# Nanobody design against a Saccharopolyspora acetyltransferase

The target was a GNAT family acetyltransferase from Saccharopolyspora.

Target sequence: MTITIEPASPDSAPAQRLLQALHTEQIELYGHADPAEAVIAEFTPPHGVFLLAYFEKEPVGCGGIRTFARGVAEVRKMFVRPDQRGSGIGRRILADLEKFAADPELIGAKRIRLETGIRNTSAIGLYDSSGYAAIDSYVPGRTEVNVAREKQIG

Starting nanobody, numbered sequentially along the chain: QVQLVESGGGSVQAGGSLRLSCAASGNVSILKFMGWFRQGPGKEREGVASIYLKYAITYYTDSVKGRFTISQDNAKNTIYLQMNSLKPEDTAMYFCAGMTIINPLPLEPELYDYWGRGTQVTVSS

Here is the predicted structure of the unmutated complex.
Amino acid sequence: MTITIEPASPDSAPAQRLLQALHTEQIELYGHADPAEAVIAEFTPPHGVFLLAYFEKEPVGCGGIRTFARGVAEVRKMFVRPDQRGSGIGRRILADLEKFAADPELIGAKRIRLETGIRNTSAIGLYDSSGYAAIDSYVPGRTEVNVAREKQIG
Amino acid sequence: QVQLVESGGGSVQAGGSLRLSCAASGNVSILKFMGWFRQGPGKEREGVASIYLKYAITYYTDSVKGRFTISQDNAKNTIYLQMNSLKPEDTAMYFCAGMTIINPLPLEPELYDYWGRGTQVTVSS
């Protein structure tokens, strides 16, 4: 069993398929979703990086890291295909995003933050078990549906 | 201080393939991106494909996605452009270029500091 994780542009065909799947899932769970498109510049060096995870050459997951503020990075667009969940793929994507966030040639972040849906218990569990701590929600208008997490990395 | 030398251009019929090479020499360690640009008859120079060398992250203009592939050989300080399913509108002078800064607009020609002399690609119908 081999999982490989590599950087990719978010407008690549495998990334677009996963981002569309994330969008569809958000509609099913919450009744609406953010646009499927990722702003390419946000996930291009030096501002950020987008990652794809492959299982035996099939794209099975993704995640992005972007500059949020000076010294602060933000995790976005985390997704693992439902049929591939429970095998640690999300944790591996997150670990690699943290390495990219810390790279001084890129973001050089000291902290990483994110928001996720209150009902997304598997994501909350992933972040909590990865050393993230609860913080106040920071996206305006989302305090009733999102929770936020932050981790110090340097 | 960086020299870029393209090769592999030529004439092919529509549907054919070509592979371009660009060898970098000199102070190559200052390069952050390398890319391929093209200028067709009566047109402005446009980005085709580029690569962020440290992590091999690739970028393509929409008209070549699925047909062209950029790659690198770090041992040779060389990038390649594999051009498949060529069309007459791909006819252009193709240039290799290098960018010394990290910028989120990897296909913008104004951001590239070093340029090769170009290699002609001609695709007949």

All structures and binding outcomes here are predictions from modelled interfaces, not measurements.

## CDR3 beside the target's proline pair

The first variant, I102N in CDR3, left predicted binding essentially unchanged. The binder's Ile102 had rested against target Pro45, Pro46 and Glu105. Asparagine is similar in size but polar, and its contacts were unknown because the variant could not be placed reliably. The starting design remained the template, meaning the best design so far, on which each variant was built and against which it was compared.

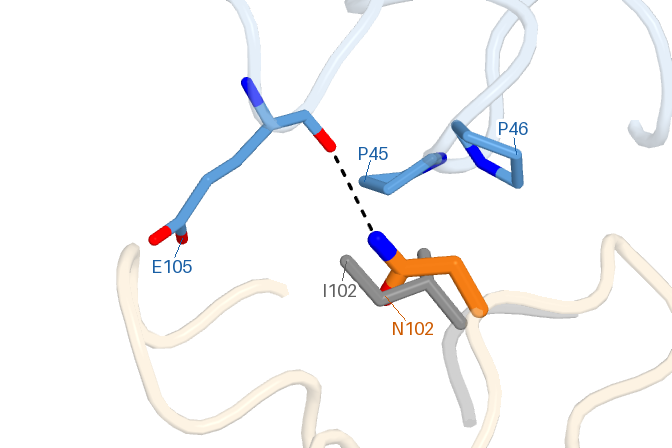
I102N beside target Pro45, Pro46 and Glu105, with the old side chain in gray, the new one in orange and target residues in blue. Here and below, any dashes link polar atoms that lie close in one sampled model; some don't hold up in repeat predictions, and the text doesn't count them.

## CDR2 and the target's loops

With Y52W/K54R in CDR2, predicted affinity fell. The binder's Tyr52 had packed against target Pro45 and Leu106 and hydrogen-bonded to Glu105, while its Lys54 formed salt bridges with target Asp103 and Glu105. Tryptophan is bulkier and lacks the hydroxyl, and arginine keeps the charge but changes its shape and reach. No dependable pose emerged, and either mutation could have been responsible.

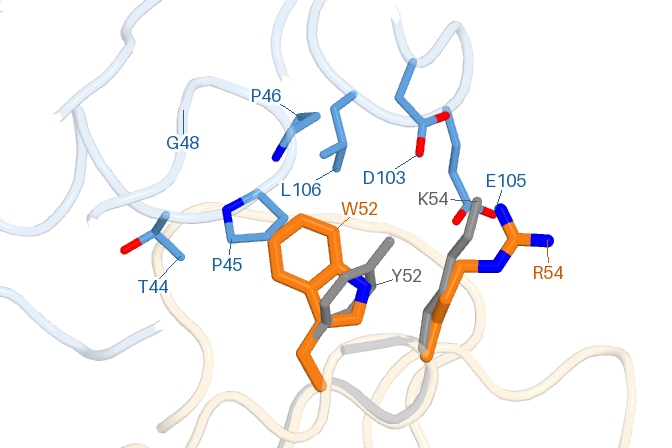
Y52W/K54R laid onto the template's pose, near target Pro45, Asp103, Glu105 and Leu106.

I57L, also in CDR2, came out behind in the prediction. The binder's Ile57 had lain against target Pro7, on a strand, and the loop residues Ala8 and Pro45. Leucine is just as hydrophobic but branches farther from the backbone. Its placement was uncertain, but the result suggested that shape mattered here as well as hydrophobicity.

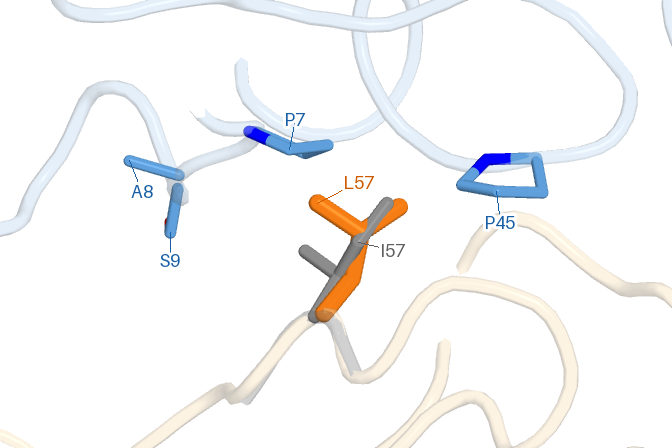
I57L with target Pro7, Ala8, Ser9 and Pro45.

Y55G was expected to reduce affinity. In the template, CDR2's Tyr55 covered target Phe100, on a helix, and Leu106, and donated a hydrogen bond to Asp103. Glycine has no side chain to do either job and also loosens the backbone, which plausibly explained both the decline and the lack of a well-defined complex.

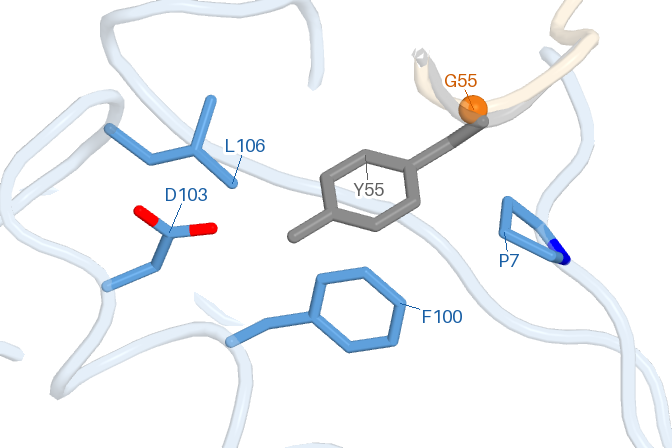
Y55G overlaid on the template's pose, with target Pro7, Phe100, Asp103 and Leu106.

Predicted binding was also reduced by Y52D, which gave no trustworthy pose. In place of the binder's ring between target Pro45 and Leu106, it offered a short, charged side chain. Aspartate probably supplied too little nonpolar surface, and its negative charge would be a poor neighbor for target Glu105.

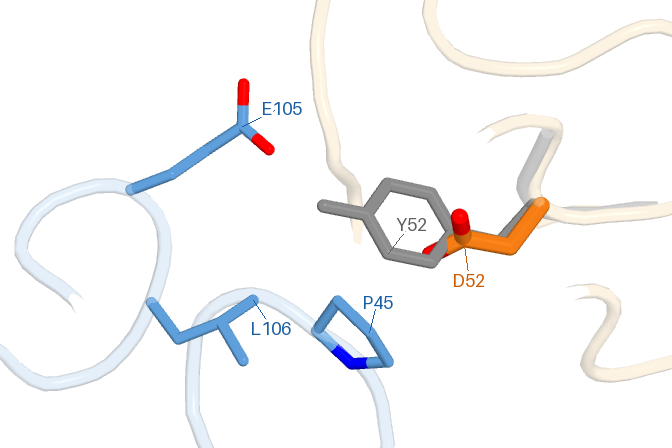
Y52D superimposed on the template's pose, beside target Pro45, Glu105 and Leu106.

Y55R lowered predicted affinity. Arginine could in principle pair with target Asp103, the tyrosine's hydrogen-bond partner, but the model was too uncertain to show such a pairing. A flexible, charged chain was probably a poor substitute for an aromatic ring against target Phe100 and Leu106.

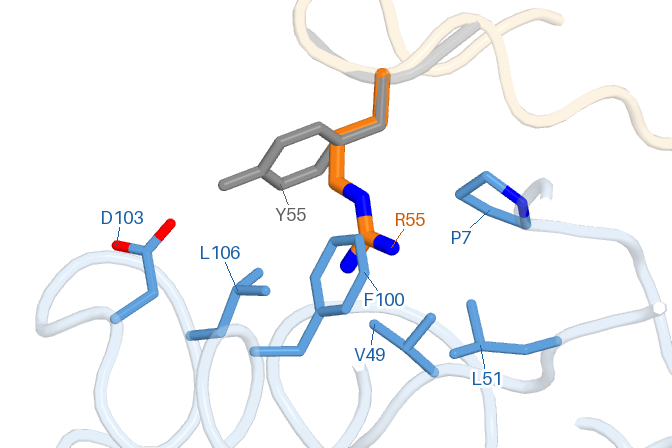
Y55R laid onto the template's pose, with target residues including Phe100, Asp103 and Leu106.

## CDR3 and CDR2 around target Thr44 and Pro45

The CDR3 variant N103V/P104L fell behind the template in the prediction. The binder's Asn103 had only grazed target Thr44, Pro45 and Pro46, whereas its Pro104 sat against target Ala41, Thr44 and His47. Both replacements were hydrophobic, but leucine lacks the ring with which proline restrains a loop. That loss was a plausible cause, although the pose was unresolved and the valine could have contributed.

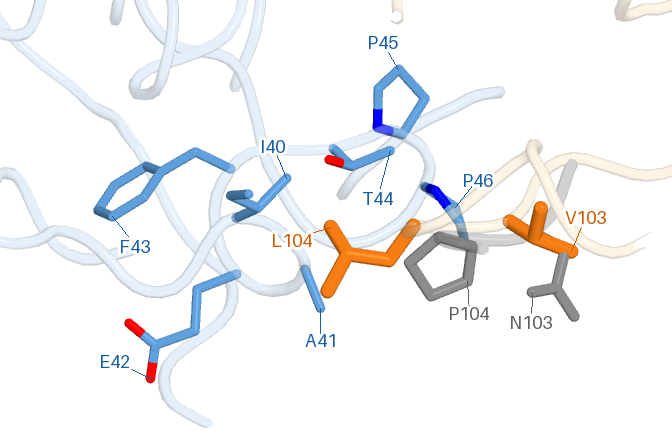
N103V/P104L overlaid on the template's pose, along target Ile40 to Pro46.

For I57L/Y59L in CDR2, predicted affinity dropped and no reliable pose was found. The binder's Tyr59 had leaned on target Ser9 and Thr44, small polar residues that may suit a flat, hydroxyl-bearing ring better than leucine. Because I57L had already been unfavorable alone, this variant said little about position 59 itself.

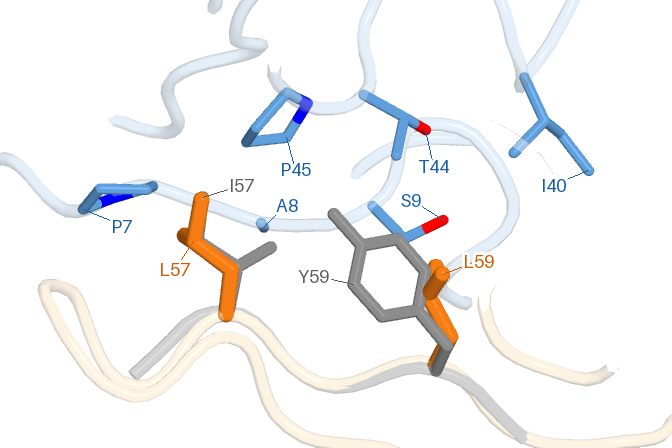
I57L/Y59L superimposed on the template's pose, near target Pro7, Ala8, Ser9, Thr44 and Pro45.

Y52M was expected to weaken binding. Methionine could offer nonpolar surface to target Pro45 and Leu106, but it is flexible and cannot reproduce the tyrosine's hydrogen bond to target Glu105. Its contacts could not be established. Taken with Y52D, the result suggested that the site preferred a rigid ring with a polar tip.

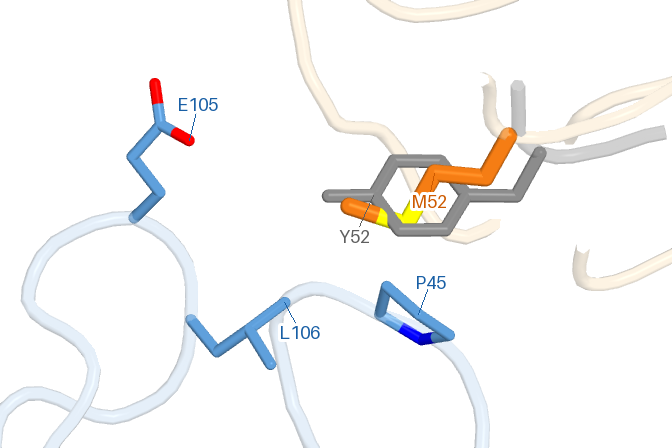
Y52M with target Pro45, Glu105 and Leu106.

Y55H likewise came out behind in the prediction, without a settled pose. Histidine is aromatic and can donate a hydrogen bond, but it is shorter and more polar than tyrosine. The likely lesson from glycine, arginine and histidine was that this binder position needed to cover target Phe100 and Leu106 while also reaching Asp103.

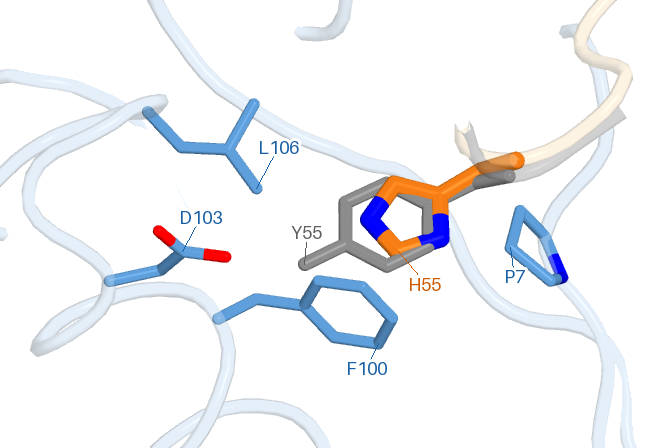
Y55H with target Pro7, Phe100, Asp103 and Leu106.

Y52N/Y59F reduced predicted binding. Asparagine removed the binder's ring beside target Pro45 and Leu106, while phenylalanine kept the ring beside target Ser9 and Thr44 but dropped its hydroxyl. Earlier results made position 52 the likelier cause, though the mutations were not separated and the complex was poorly defined. None of the mutations so far had been carried forward.

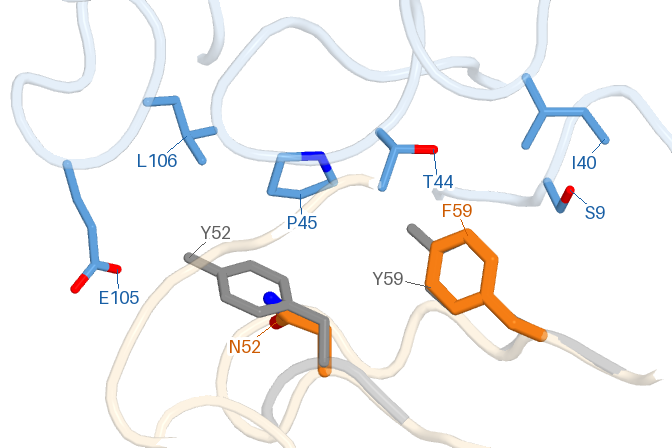
Y52N/Y59F laid onto the template's pose, near target Ser9, Thr44, Pro45, Glu105 and Leu106.

## CDR3 and the edges of the interface

With L105Y in CDR3, predicted affinity rose. The binder's Leu105 had made no consistent contact, whereas the tyrosine packed against target Ala41, on a helix. The adjacent binder Pro106 also gained contact with target Thr44. The longer, flat side chain seemed to extend the interface and may have helped seat the loop. This variant became the template.

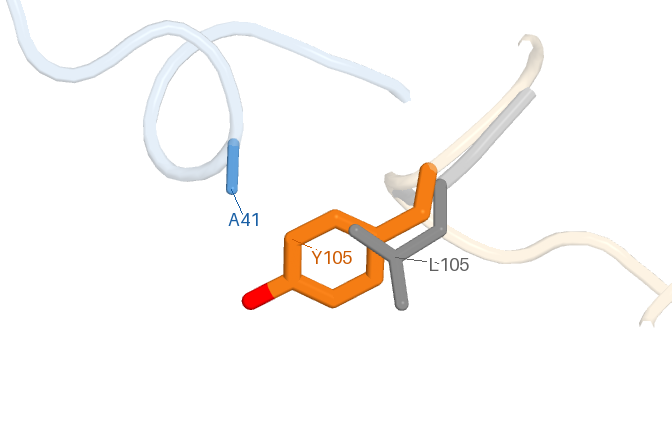
L105Y beside target Ala41.

Y52W/Y105F came out far behind in the prediction and could not be positioned with confidence. It altered both the binder's CDR2 ring against target Pro45 and Leu106 and its new CDR3 ring against target Ala41, removing a hydroxyl from each. Tryptophan at 52 had now appeared in two unfavorable variants, hinting at a poor fit, but neither isolated it. The template kept both tyrosines.

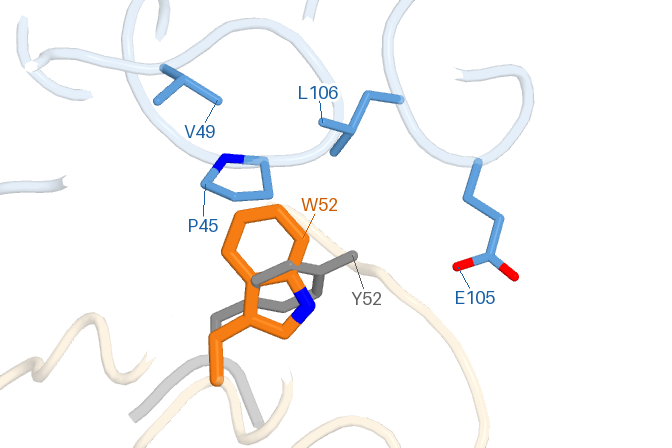
The Y52W mutation with target Pro45, Val49, Glu105 and Leu106.

I101K in CDR3 was expected to enhance affinity and was carried forward. Neither isoleucine nor lysine made lasting contact with the target, so the contacts did not explain the gain. One possibility was longer-range attraction between the added positive charge and the target's acidic residues, such as Asp103 and Glu105.

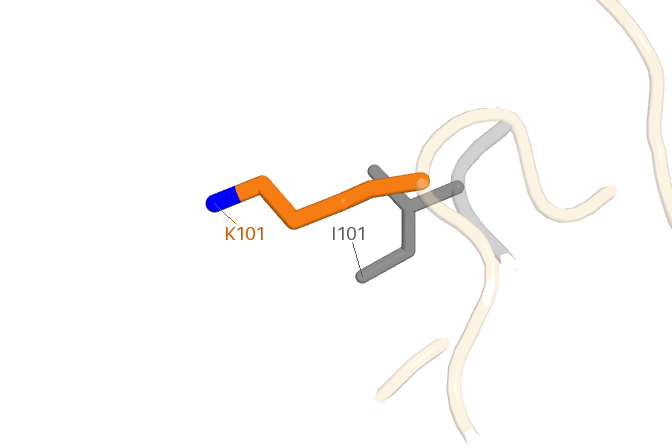
I101K, with no target residue close enough to be drawn.

Predicted binding improved with I102N/N103Q, which gave the next template. The binder's Asn102 kept the isoleucine's contact with target Pro46, gave up packing on Pro45 and Glu105, and hydrogen-bonded to the Glu105 backbone. Its Gln103 only brushed target Pro45 and Pro46, as the asparagine had. Elsewhere, target Glu105 lost its salt bridge with binder Lys32 and its hydrogen bond with binder Tyr52.

The backbone bond may have helped offset those losses. However, I102N alone had been neutral on the starting design, and N103Q was never tried alone, so the gain could be assigned only to the pair on this template.

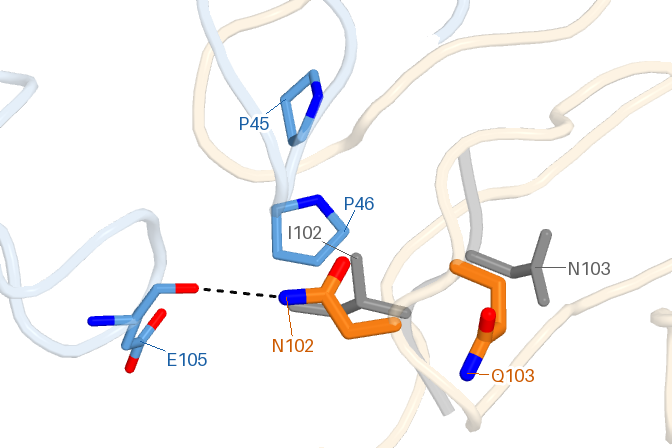
I102N/N103Q with target Pro45, Pro46 and Glu105.

E108R, farther along CDR3, raised predicted affinity and was kept. Neither the glutamate nor the arginine touched the target consistently, leaving no direct contact to account for the change. Like I101K, it made the binder more positive, which fitted an electrostatic explanation without proving one.

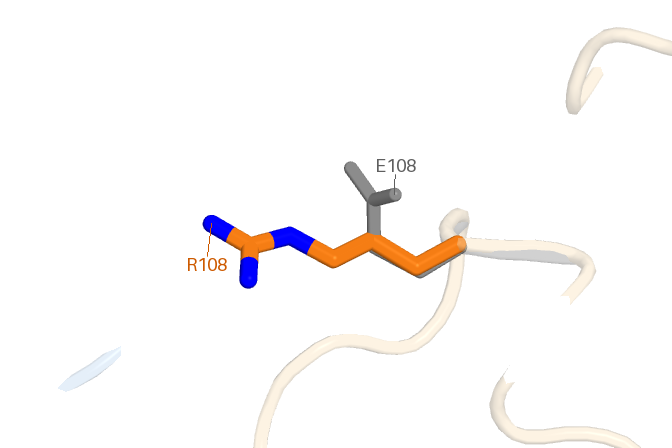
E108R, with no target residue near enough to be shown.

P104L caused a large fall in predicted affinity and was not kept. In the template, the binder's Pro104 nestled against target Ala41, Thr44, Pro46 and His47, while the leucine variant had no credible pose. With the mutation now isolated, the result supported the earlier inference that proline's compact ring fitted this surface and held CDR3 in a suitable shape.

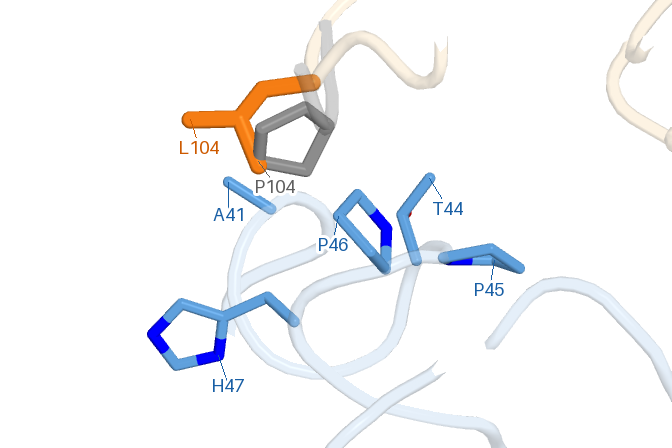
P104L with target Ala41, Thr44, Pro45, Pro46 and His47.

## The interface as a whole

The best design carried I101K/I102N/N103Q/L105Y/E108R, all in CDR3. It came out far ahead of the start in the prediction, although its modelled interface was only moderately confident.

Final nanobody: QVQLVESGGGSVQAGGSLRLSCAASGNVSILKFMGWFRQGPGKEREGVASIYLKYAITYYTDSVKGRFTISQDNAKNTIYLQMNSLKPEDTAMYFCAGMTKNQPYPLRPELYDYWGRGTQVTVSS

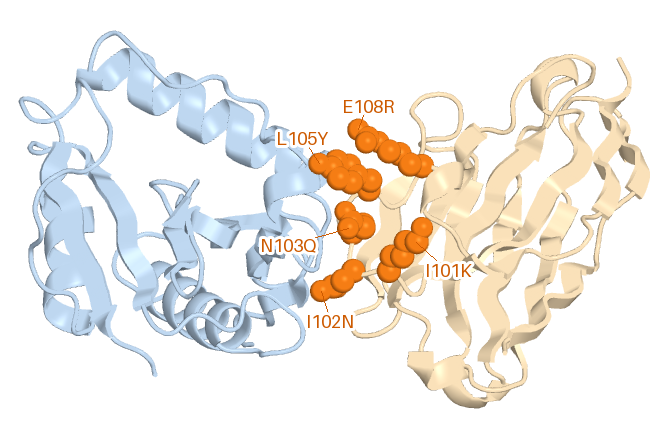
The final complex, with the target in pale blue, the binder in pale orange and the side chains that differ from the start as orange spheres.

In the final model, the binder's CDR1 packed Phe33 against target Thr44, and Lys32 again formed its salt bridge with target Glu105. Neither binder Tyr52 nor Asn102 retained a hydrogen bond to that residue, so those bonds appeared less dependable than the packing around them.

The predictions favored keeping CDR2 intact. That meant binder Tyr52 against target Pro45 and Leu106, binder Tyr55 across target Phe100 and Leu106 with its hydroxyl at Asp103, and a beta-branched Ile57 against target Pro7, Ala8 and Pro45. The binder's Tyr59 lay on target Ser9 and Thr44, though it was never changed alone. In CDR3, the predictions favored a rigid Pro104 against target Ala41, Thr44, Pro46 and His47, and a tyrosine at 105 reaching target Ala41. Binder position 102 accepted a polar asparagine beside target Pro46.

The models also paired the target's acidic residues with binder lysines: Lys32 with Glu105, Lys54 with Asp103 and Glu105, and framework Lys65 with Asp11. Basic side chains were favored at the non-contacting binder positions 101 and 108. The changes to avoid, by these predictions, were smaller, charged or flexible replacements for Tyr52 and Tyr55, leucine at 57 and, most clearly among the single mutations, leucine in place of Pro104.